# Shaping a minibinder against an AIG2-like protein

The target, a gamma-glutamylcyclotransferase AIG2-like domain-containing protein from a Planctomycetota bacterium: MFIIGSKITRSMRSEEKSSRETPANSPERVFVYGTLRAGGRYRPQVEHLVQSGRSGTIRACMYHFAPAGSRGEYPFIVPGDSLVHGEVLAFTDWPQALAILDRIEGHPVFYTRQVVRVRYAAGGEAEAQCYFIRPEAEQRGLEIESGDWLLESEIEETE

The starting 65-residue minibinder: QYTKEELEELIAMTEEFKEEARQYLEAAEAGEDYDPDDEEVELYRRHFEMAEFMLPVYKRKLAAQ

The two are predicted to dock like this:
Amino acid sequence: MFIIGSKITRSMRSEEKSSRETPANSPERVFVYGTLRAGGRYRPQVEHLVQSGRSGTIRACMYHFAPAGSRGEYPFIVPGDSLVHGEVLAFTDWPQALAILDRIEGHPVFYTRQVVRVRYAAGGEAEAQCYFIRPEAEQRGLEIESGDWLLESEIEETE
Amino acid sequence: QYTKEELEELIAMTEEFKEEARQYLEAAEAGEDYDPDDEEVELYRRHFEMAEFMLPVYKRKLAAQ
């Protein structure tokens, strides 16, 4: 009785630990929130590899990349508790898609990739990789309080 | 937050990134059908400007080691 319980417990722990390794770039999905969203300026460069896109949100804060108080032509995000709108992209060829995305975002020099939890608009959740600007590179223009770059980028100051 | 080796690697990658952008922009501007609003031209221009911004940042951090 004593031998069975103790031996089984140690064996299970040992096997679990030895079989576990944190894989690099684990989720082969990317949450895009700016120019890579459907209809975004740079989306055509990767469109041929996109298998699916699903709308969703993450917790982060979005800003114009611009001098303080200004609007810019593209956004960035930083960690935070606001709501950022985007889509999760899955790809037919992950290594090729990742290379294209890293080039567009200037990874690893300007942006890093981090795993985020995405809540889908239709329900459910998934982990995806997401580009966050390096703190040293940020230029915080106006905050985009809506967290929705496509909505923000359609607003033009004509007056 | 960065080691000396990480900063040296970042500087080298940023210099390569900047030179790639410079070469692309030079070739595009020399082309007969040059369009300064082309999305690829705009992307490389943005990358060149960001690289110019980031290089002194990384170099200052390295010098402070």
């Amino acid at each position: 009785m004593f031998i069975i319980g103790s031996k089984i417990t140690r064996s299970m722990r040992s096997e679990e630990k030895s079989s576990r390794e944190t894989p690099a770039n684990s989720p082969e999905r990317v949450f895009v929130y700016g120019t890579l969203r459907a209809g975004g300026r740079y989306r055509p460069q990767v469109e041929h590899l996109v298998q699916s896109g699903r709308s969703g949100t993450i917790r982060a804060c979005m800003y114009h990349f611009a001098p303080a108080g200004s609007r810019g032509e593209y956004p960035f995000i930083v960690p935070g508790d606001s709501l950022v709108h985007g889509e999760v992209l899955a790809f037919t060829d992950w290594p090729q898609a990742l290379a294209i995305l890293d080039r567009i975002e200037g990874h690893p020099v300007f942006y890093t990739r981090q795993v985020v939890r995405v809540r889908y608009a239709a329900g459910g959740e998934a982990e995806a990789q997401c580009y966050f600007i390096r703190p040293e590179a940020e230029q915080r223009g106006l905050e985009i309080e809506s967290g929705d770059w496509l909505l923000e980028s359609e607003i033009e100051e004509t007056e | 937050q960065y080691t000396k080796e990480e900063l040296e690697e970042l500087i080298a990658m940023t210099e390569e990134f900047k030179e790639e952008a410079r070469q692309y922009l030079e070739a595009a501007e020399a082309g007969e059908d040059y369009d300064p609003d082309d999305e690829e031209v705009e992307l490389y221009r943005r990358h060149f400007e960001m690289a110019e911004f980031m290089l002194p940042v990384y170099k200052r951090k390295l010098a402070a080691q």

The site ran from target R41, Y42 and R103, past Y74 and F110, to R134 and E136. The binder met it mainly with its second helix, while the first helix lay near target V109. All structures and outcomes here were computed, and none was confirmed by experiment.

Each mutant was built from and compared with the current lead, initially the starting design.

## Along the second helix

The first mutant combined E to P at position 39 with Y to F at position 44, and ranked about level with the start. Proline rested against target R41 and Y42, as glutamate had. Position 44 gave up only a glancing contact with target R103, and binder E40 lost its hydrogen bond to target Q45. Neither swap was kept.

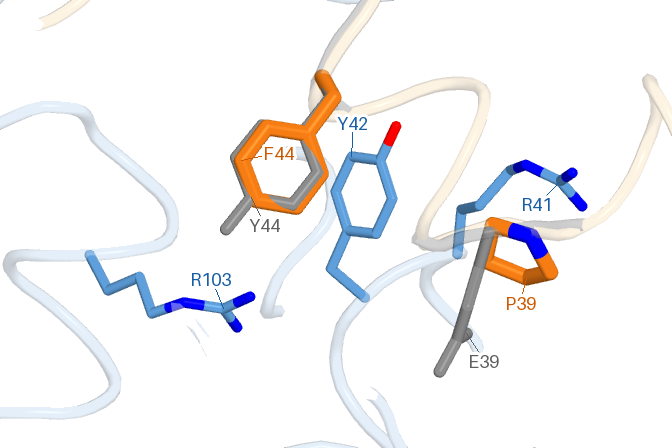
E to P at position 39 and Y to F at 44 near target R41, Y42 and R103, with the old binder overlaid on the new pose (old side chains gray, new orange, target blue). In every panel, a dashed line is a polar contact in that particular model; the text goes by what most predictions agree on, which may be fewer bonds.

Next came M to L at position 50, Y to D at 58 and K to Q at 61, together predicted to boost binding. The pose shifted. Where methionine had met target F110, leucine also reached F65 and Y111, plausibly a snugger fit among these rings. Position 58 traded a hydrogen bond to the target V109 backbone for a salt bridge with R134. Position 61 lost its salt bridge to target E136 but stayed against it. This mutant became the current lead.

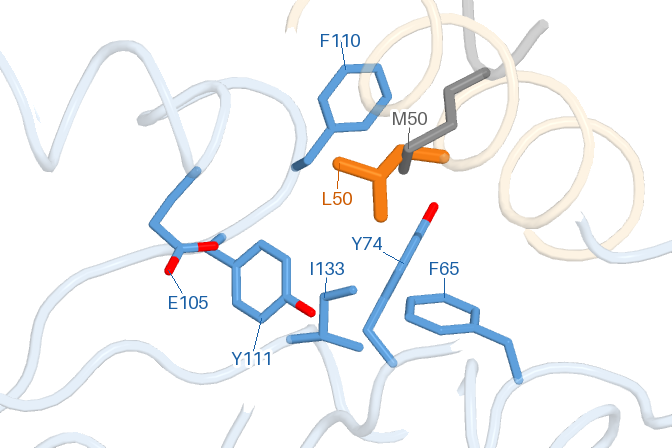
M to L at position 50 among target F65, F110 and Y111.

With F to A at position 17, E to N at 40 and E to D at 49, the design ranked higher again. Alanine surrendered most of the packing against target V109 and F110. N40 replaced a salt bridge to target R103 with a hydrogen bond. The shorter D49 kept its hydrogen bond to target Y74 and now also lay against it. No swap could be credited alone, and all three entered the current lead.

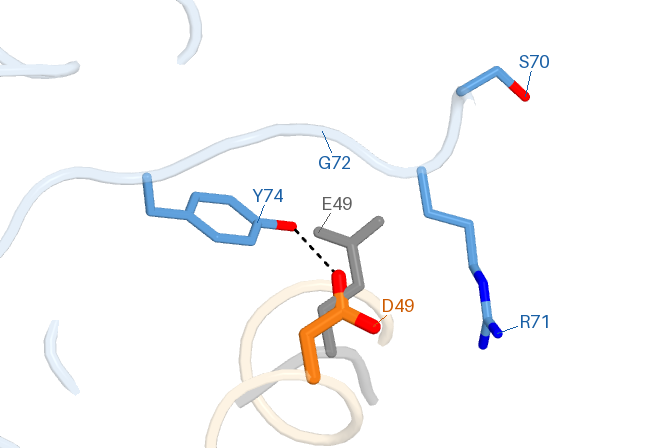
E to D at position 49 beside target R71 and Y74.

## The aromatic patch and its flanks

Swapping R to M at position 45, H to F at 47 and L to F at 50 was expected to reduce affinity sharply. M45 settled against target R71. F47 still touched target F110, but lacked the polar side chain of histidine, which had hydrogen-bonded to the R103 backbone. F50 lost target Y111, perhaps because a rigid ring could not sit where leucine had.

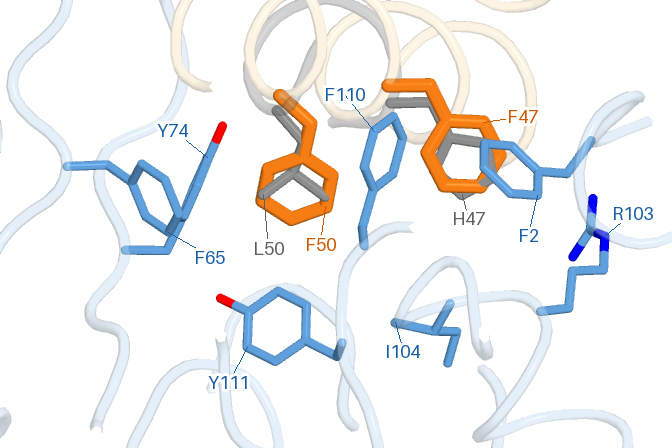
H to F at position 47 and L to F at 50 near target F65, R103, F110 and Y111.

A mutant carrying E to K at position 9, L to R at 43 and F to R at 53 ranked far lower. K9 only grazed target M12. R43 lost target I104 and brought a positive charge close to R103, a likely repulsion. Binder F53 had nestled among target F65, F76, A137 and R140; arginine retained only F65, adding a hydrogen bond to Q139 as the pose moved.

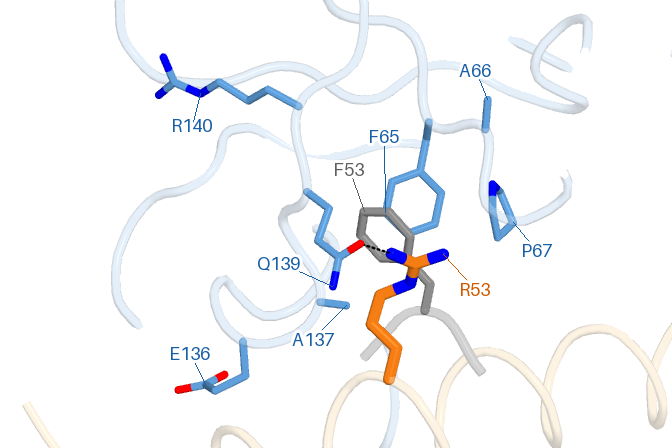
F to R at position 53 near target F65, A137, Q139 and R140.

The pairing of L to M at position 10 with M to F at 13 was less likely to bind, by the model. M10 stayed against target R134, while F13 exchanged target I8 for F2, I3 and I4. Both positions let go of target V109, which may have loosened the first helix.

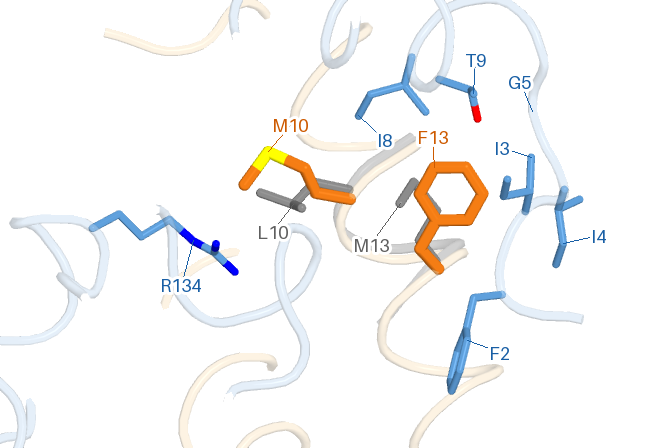
L to M at position 10 and M to F at 13 near target F2, I3, I8 and R134.

Changing E to K at position 16, L to F at 43 and R to M at 60 gave what was expected to be a weaker binder. Position 16 had no lasting contact either way. F43 kept target R103 but lost I104, suggesting that a ring fitted less well than leucine. Methionine could not reproduce the hydrogen bond from binder R60 to target Q139.

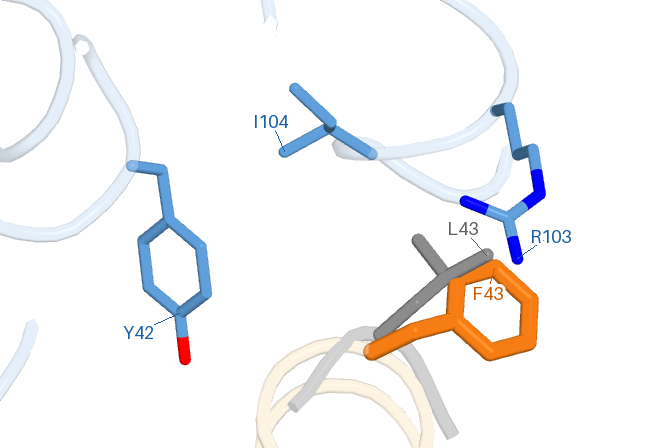
L to F at position 43 beside target Y42, R103 and I104.

The combination of F to Q at position 48, D to T at 49 and A to V at 51 was predicted to diminish binding. Position 48 lost only a faint touch on target R71. T49 lay against target Y74 without aspartate's hydrogen bond, one possible cost. V51 met target F110 as alanine had, so its extra bulk gained no new partner.

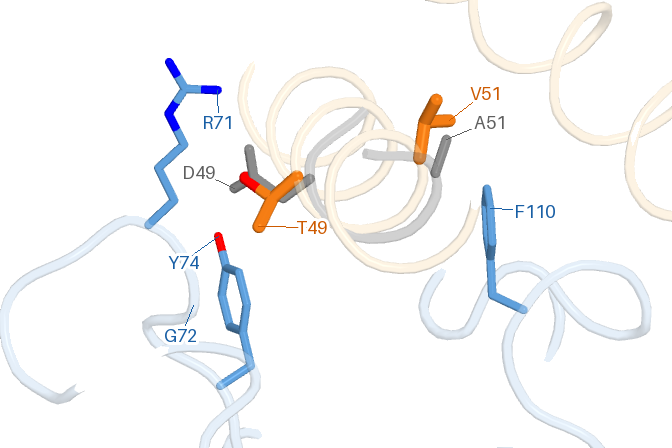
D to T at position 49 and A to V at 51 near target Y74 and F110.

With A to L at position 51, F to Y at 53 and D to H at 58, the mutant was much less likely to bind, by the model. In a shifted pose, L51 left target F110 and merely brushed V109 and R134. Y53 held only target R140, perhaps because its hydroxyl was awkward to bury. H58 still hydrogen-bonded to target R134, but the salt bridge was gone.

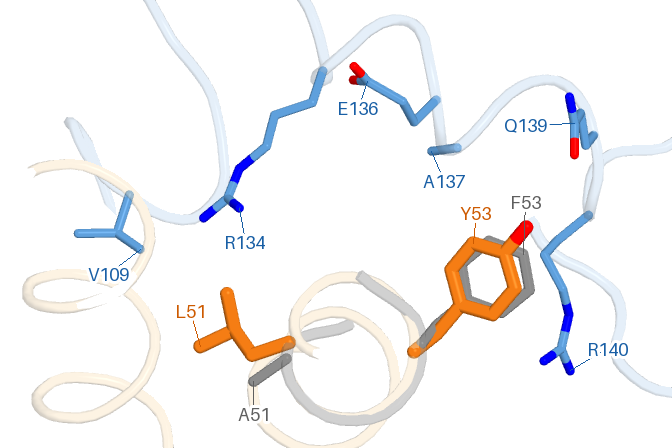
A to L at position 51 and F to Y at 53 near target V109, R134, A137 and R140, with the old binder overlaid on the new pose.

## Around target Y74 and F110

Y to R at position 2, E to I at 20 and R to E at 46 left the ranking essentially unchanged. Position 2 moved from target R134 to a salt bridge with E136, and position 20 lost target I3. Binder R46 had paired with target E105 and hydrogen-bonded to the I104 backbone. In an altered pose, glutamate instead paired with target R41 and hydrogen-bonded to Y42, still touching Y74. Nearby charges of both signs may explain why the reversal was tolerated. The current lead stayed.

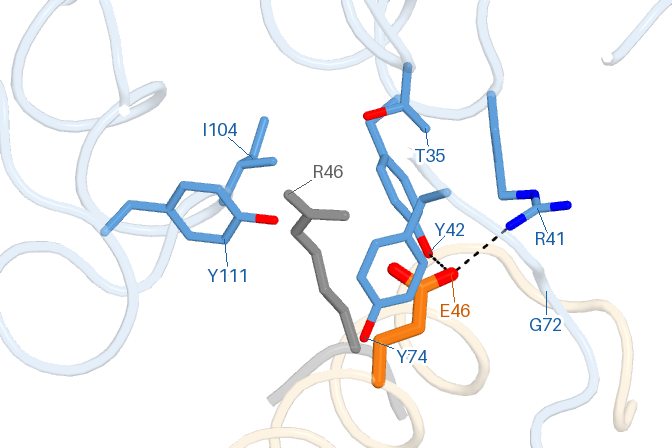
R to E at position 46 among target R41, Y42, Y74 and I104.

The mutant with E to L at position 6, L to A at 50 and A to M at 51 ranked far lower. Its placement was too uncertain for contacts to be read. Position 6 had previously made no stable contact, so suspicion fell on the other two: alanine would leave a gap by target F65, F110 and Y111, and methionine might crowd F110.

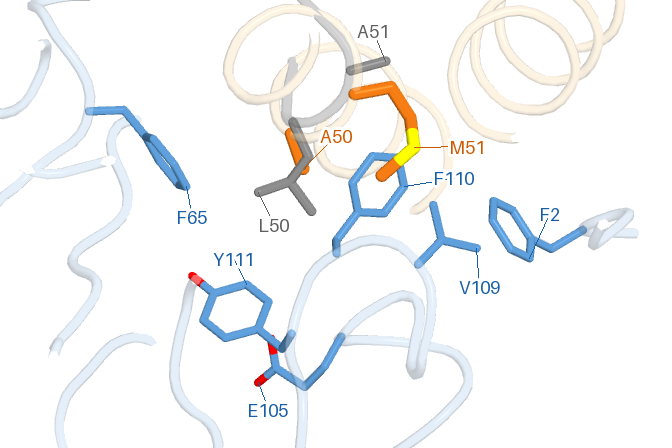
L to A at position 50 and A to M at 51 near target F65, F110 and Y111, with the mutant overlaid on the earlier pose.

Together, E to I at position 5, E to M at 16 and R to K at 46 were predicted to leave binding about the same. Positions 5 and 16 stayed clear of the target. Lysine lost target I104 but preserved the E105 salt bridge and the packing against Y42 and Y74, apparently covering most of arginine's role. These swaps were not retained.

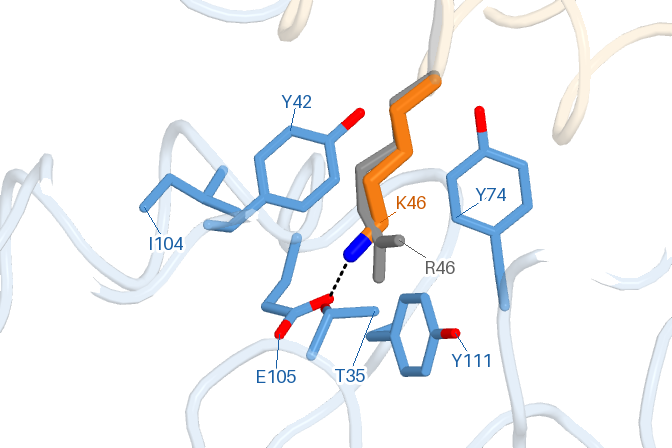
R to K at position 46 near target Y42, Y74, I104 and E105.

Combining A to M at position 51 with F to K at 53 was expected to reduce affinity. M51 touched target F110, as alanine had. K53 kept target F65 and the backbone hydrogen bond to R140, but lost F76 and A137. A slender, charged chain probably filled this hollow less well than a ring.

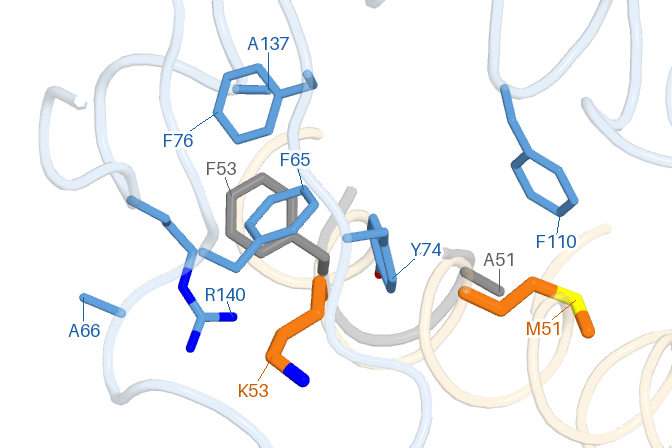
A to M at position 51 and F to K at 53 near target F65, F76, F110 and A137.

## The edge by target R41 and Y42

The swaps A to R at position 12 and E to I at 42 were expected to enhance affinity. Position 12 had no consistent target contact before or after. I42 gave up a salt bridge to target R41, while keeping the packing against R41 and Y42 and the backbone hydrogen bond to Y42. A nonpolar side chain may have suited that surface better, though the contacts alone did not explain the gain. This became the current lead.

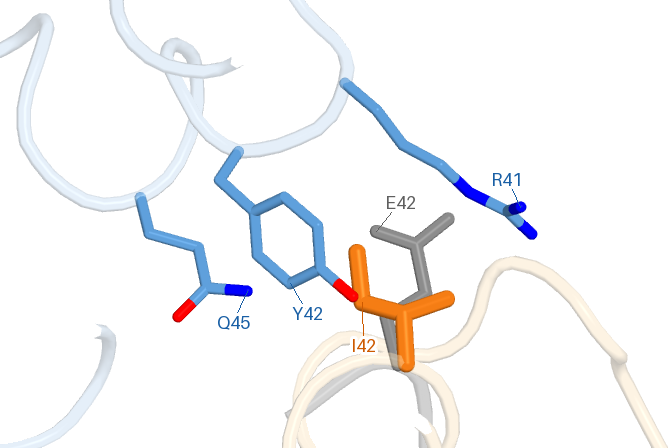
E to I at position 42 beside target R41, Y42 and Q45.

A much weaker binder was expected from Q to D at position 1, L to A at 10 and L to Y at 43. Position 1 remained free of the target. Alanine lost leucine's hold on target M12, V109 and R134. Y43 kept target R103 but missed I104, as arginine and phenylalanine had, and binder R46 lost its packing there too.

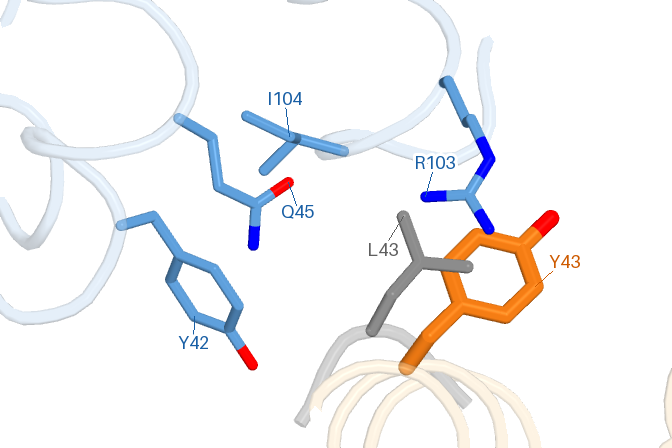
L to Y at position 43 near target Y42, R103 and I104.

E to A at position 39 with R to Q at 46 was predicted to diminish binding greatly. A39 still touched target Q45 but lost its backbone hydrogen bond there. Q46 kept target Y42, Y74 and the I104 backbone bond, but not the E105 salt bridge. The pose shifted, separating binder D37 from target R41. Since glutamate at 46 had also lacked the E105 bridge without an overall penalty, that loss alone did not explain the drop.

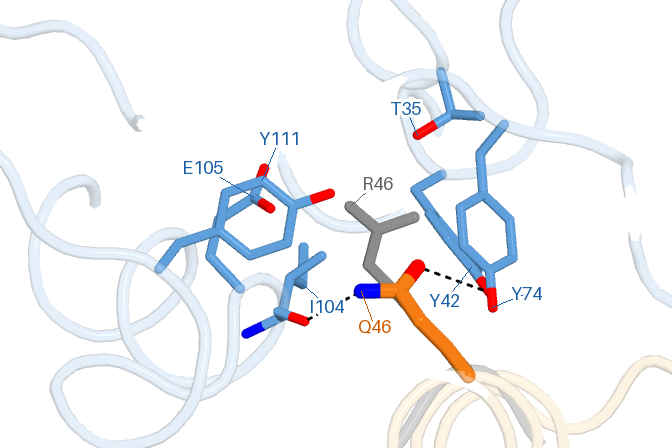
R to Q at position 46 near target Y42, Y74, I104 and E105.

## The whole interface

The best design ranked far higher than the start and had a confidently predicted interface. It carried R12, A17, N40, I42, D49, L50, D58 and Q61.

Its sequence: QYTKEELEELIRMTEEAKEEARQYLEAAEAGEDYDPDDENVILYRRHFDLAEFMLPVDKRQLAAQ

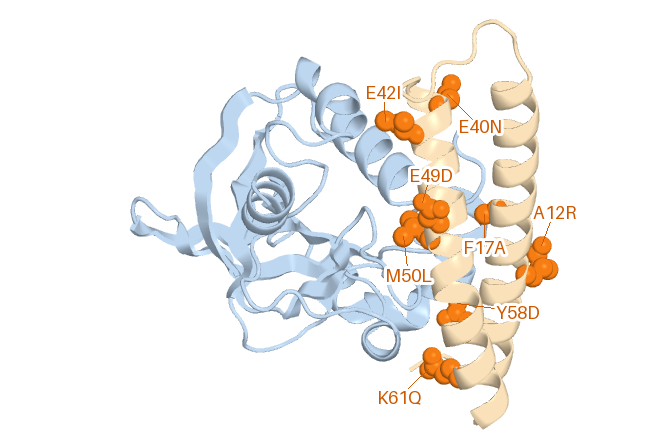
The final complex, with the target pale blue, the binder pale orange and side chains differing from the start as orange spheres.

Swaps always came in groups, so preferences at single positions are inferences. The predictions favored a closely fitted nonpolar core: binder L43 against target I104, L50 among F65, F110 and Y111, a small A51 beside F110, and F53 against F76 and A137. Binder L10 and M13 added packing on target V109, and I42 suited the edge by R41 and Y42.

Around that core, they favored polar partners: binder N40 for target R103, H47 for its backbone, D49 for Y74, D58 for R134 and R60 for Q139. Position 46 accepted R, K or E, each forming a salt bridge. The predictions argued against rings or positive charge at binder position 43, a ring or alanine at 50, extra bulk at 51, and a charge or hydroxyl at 53.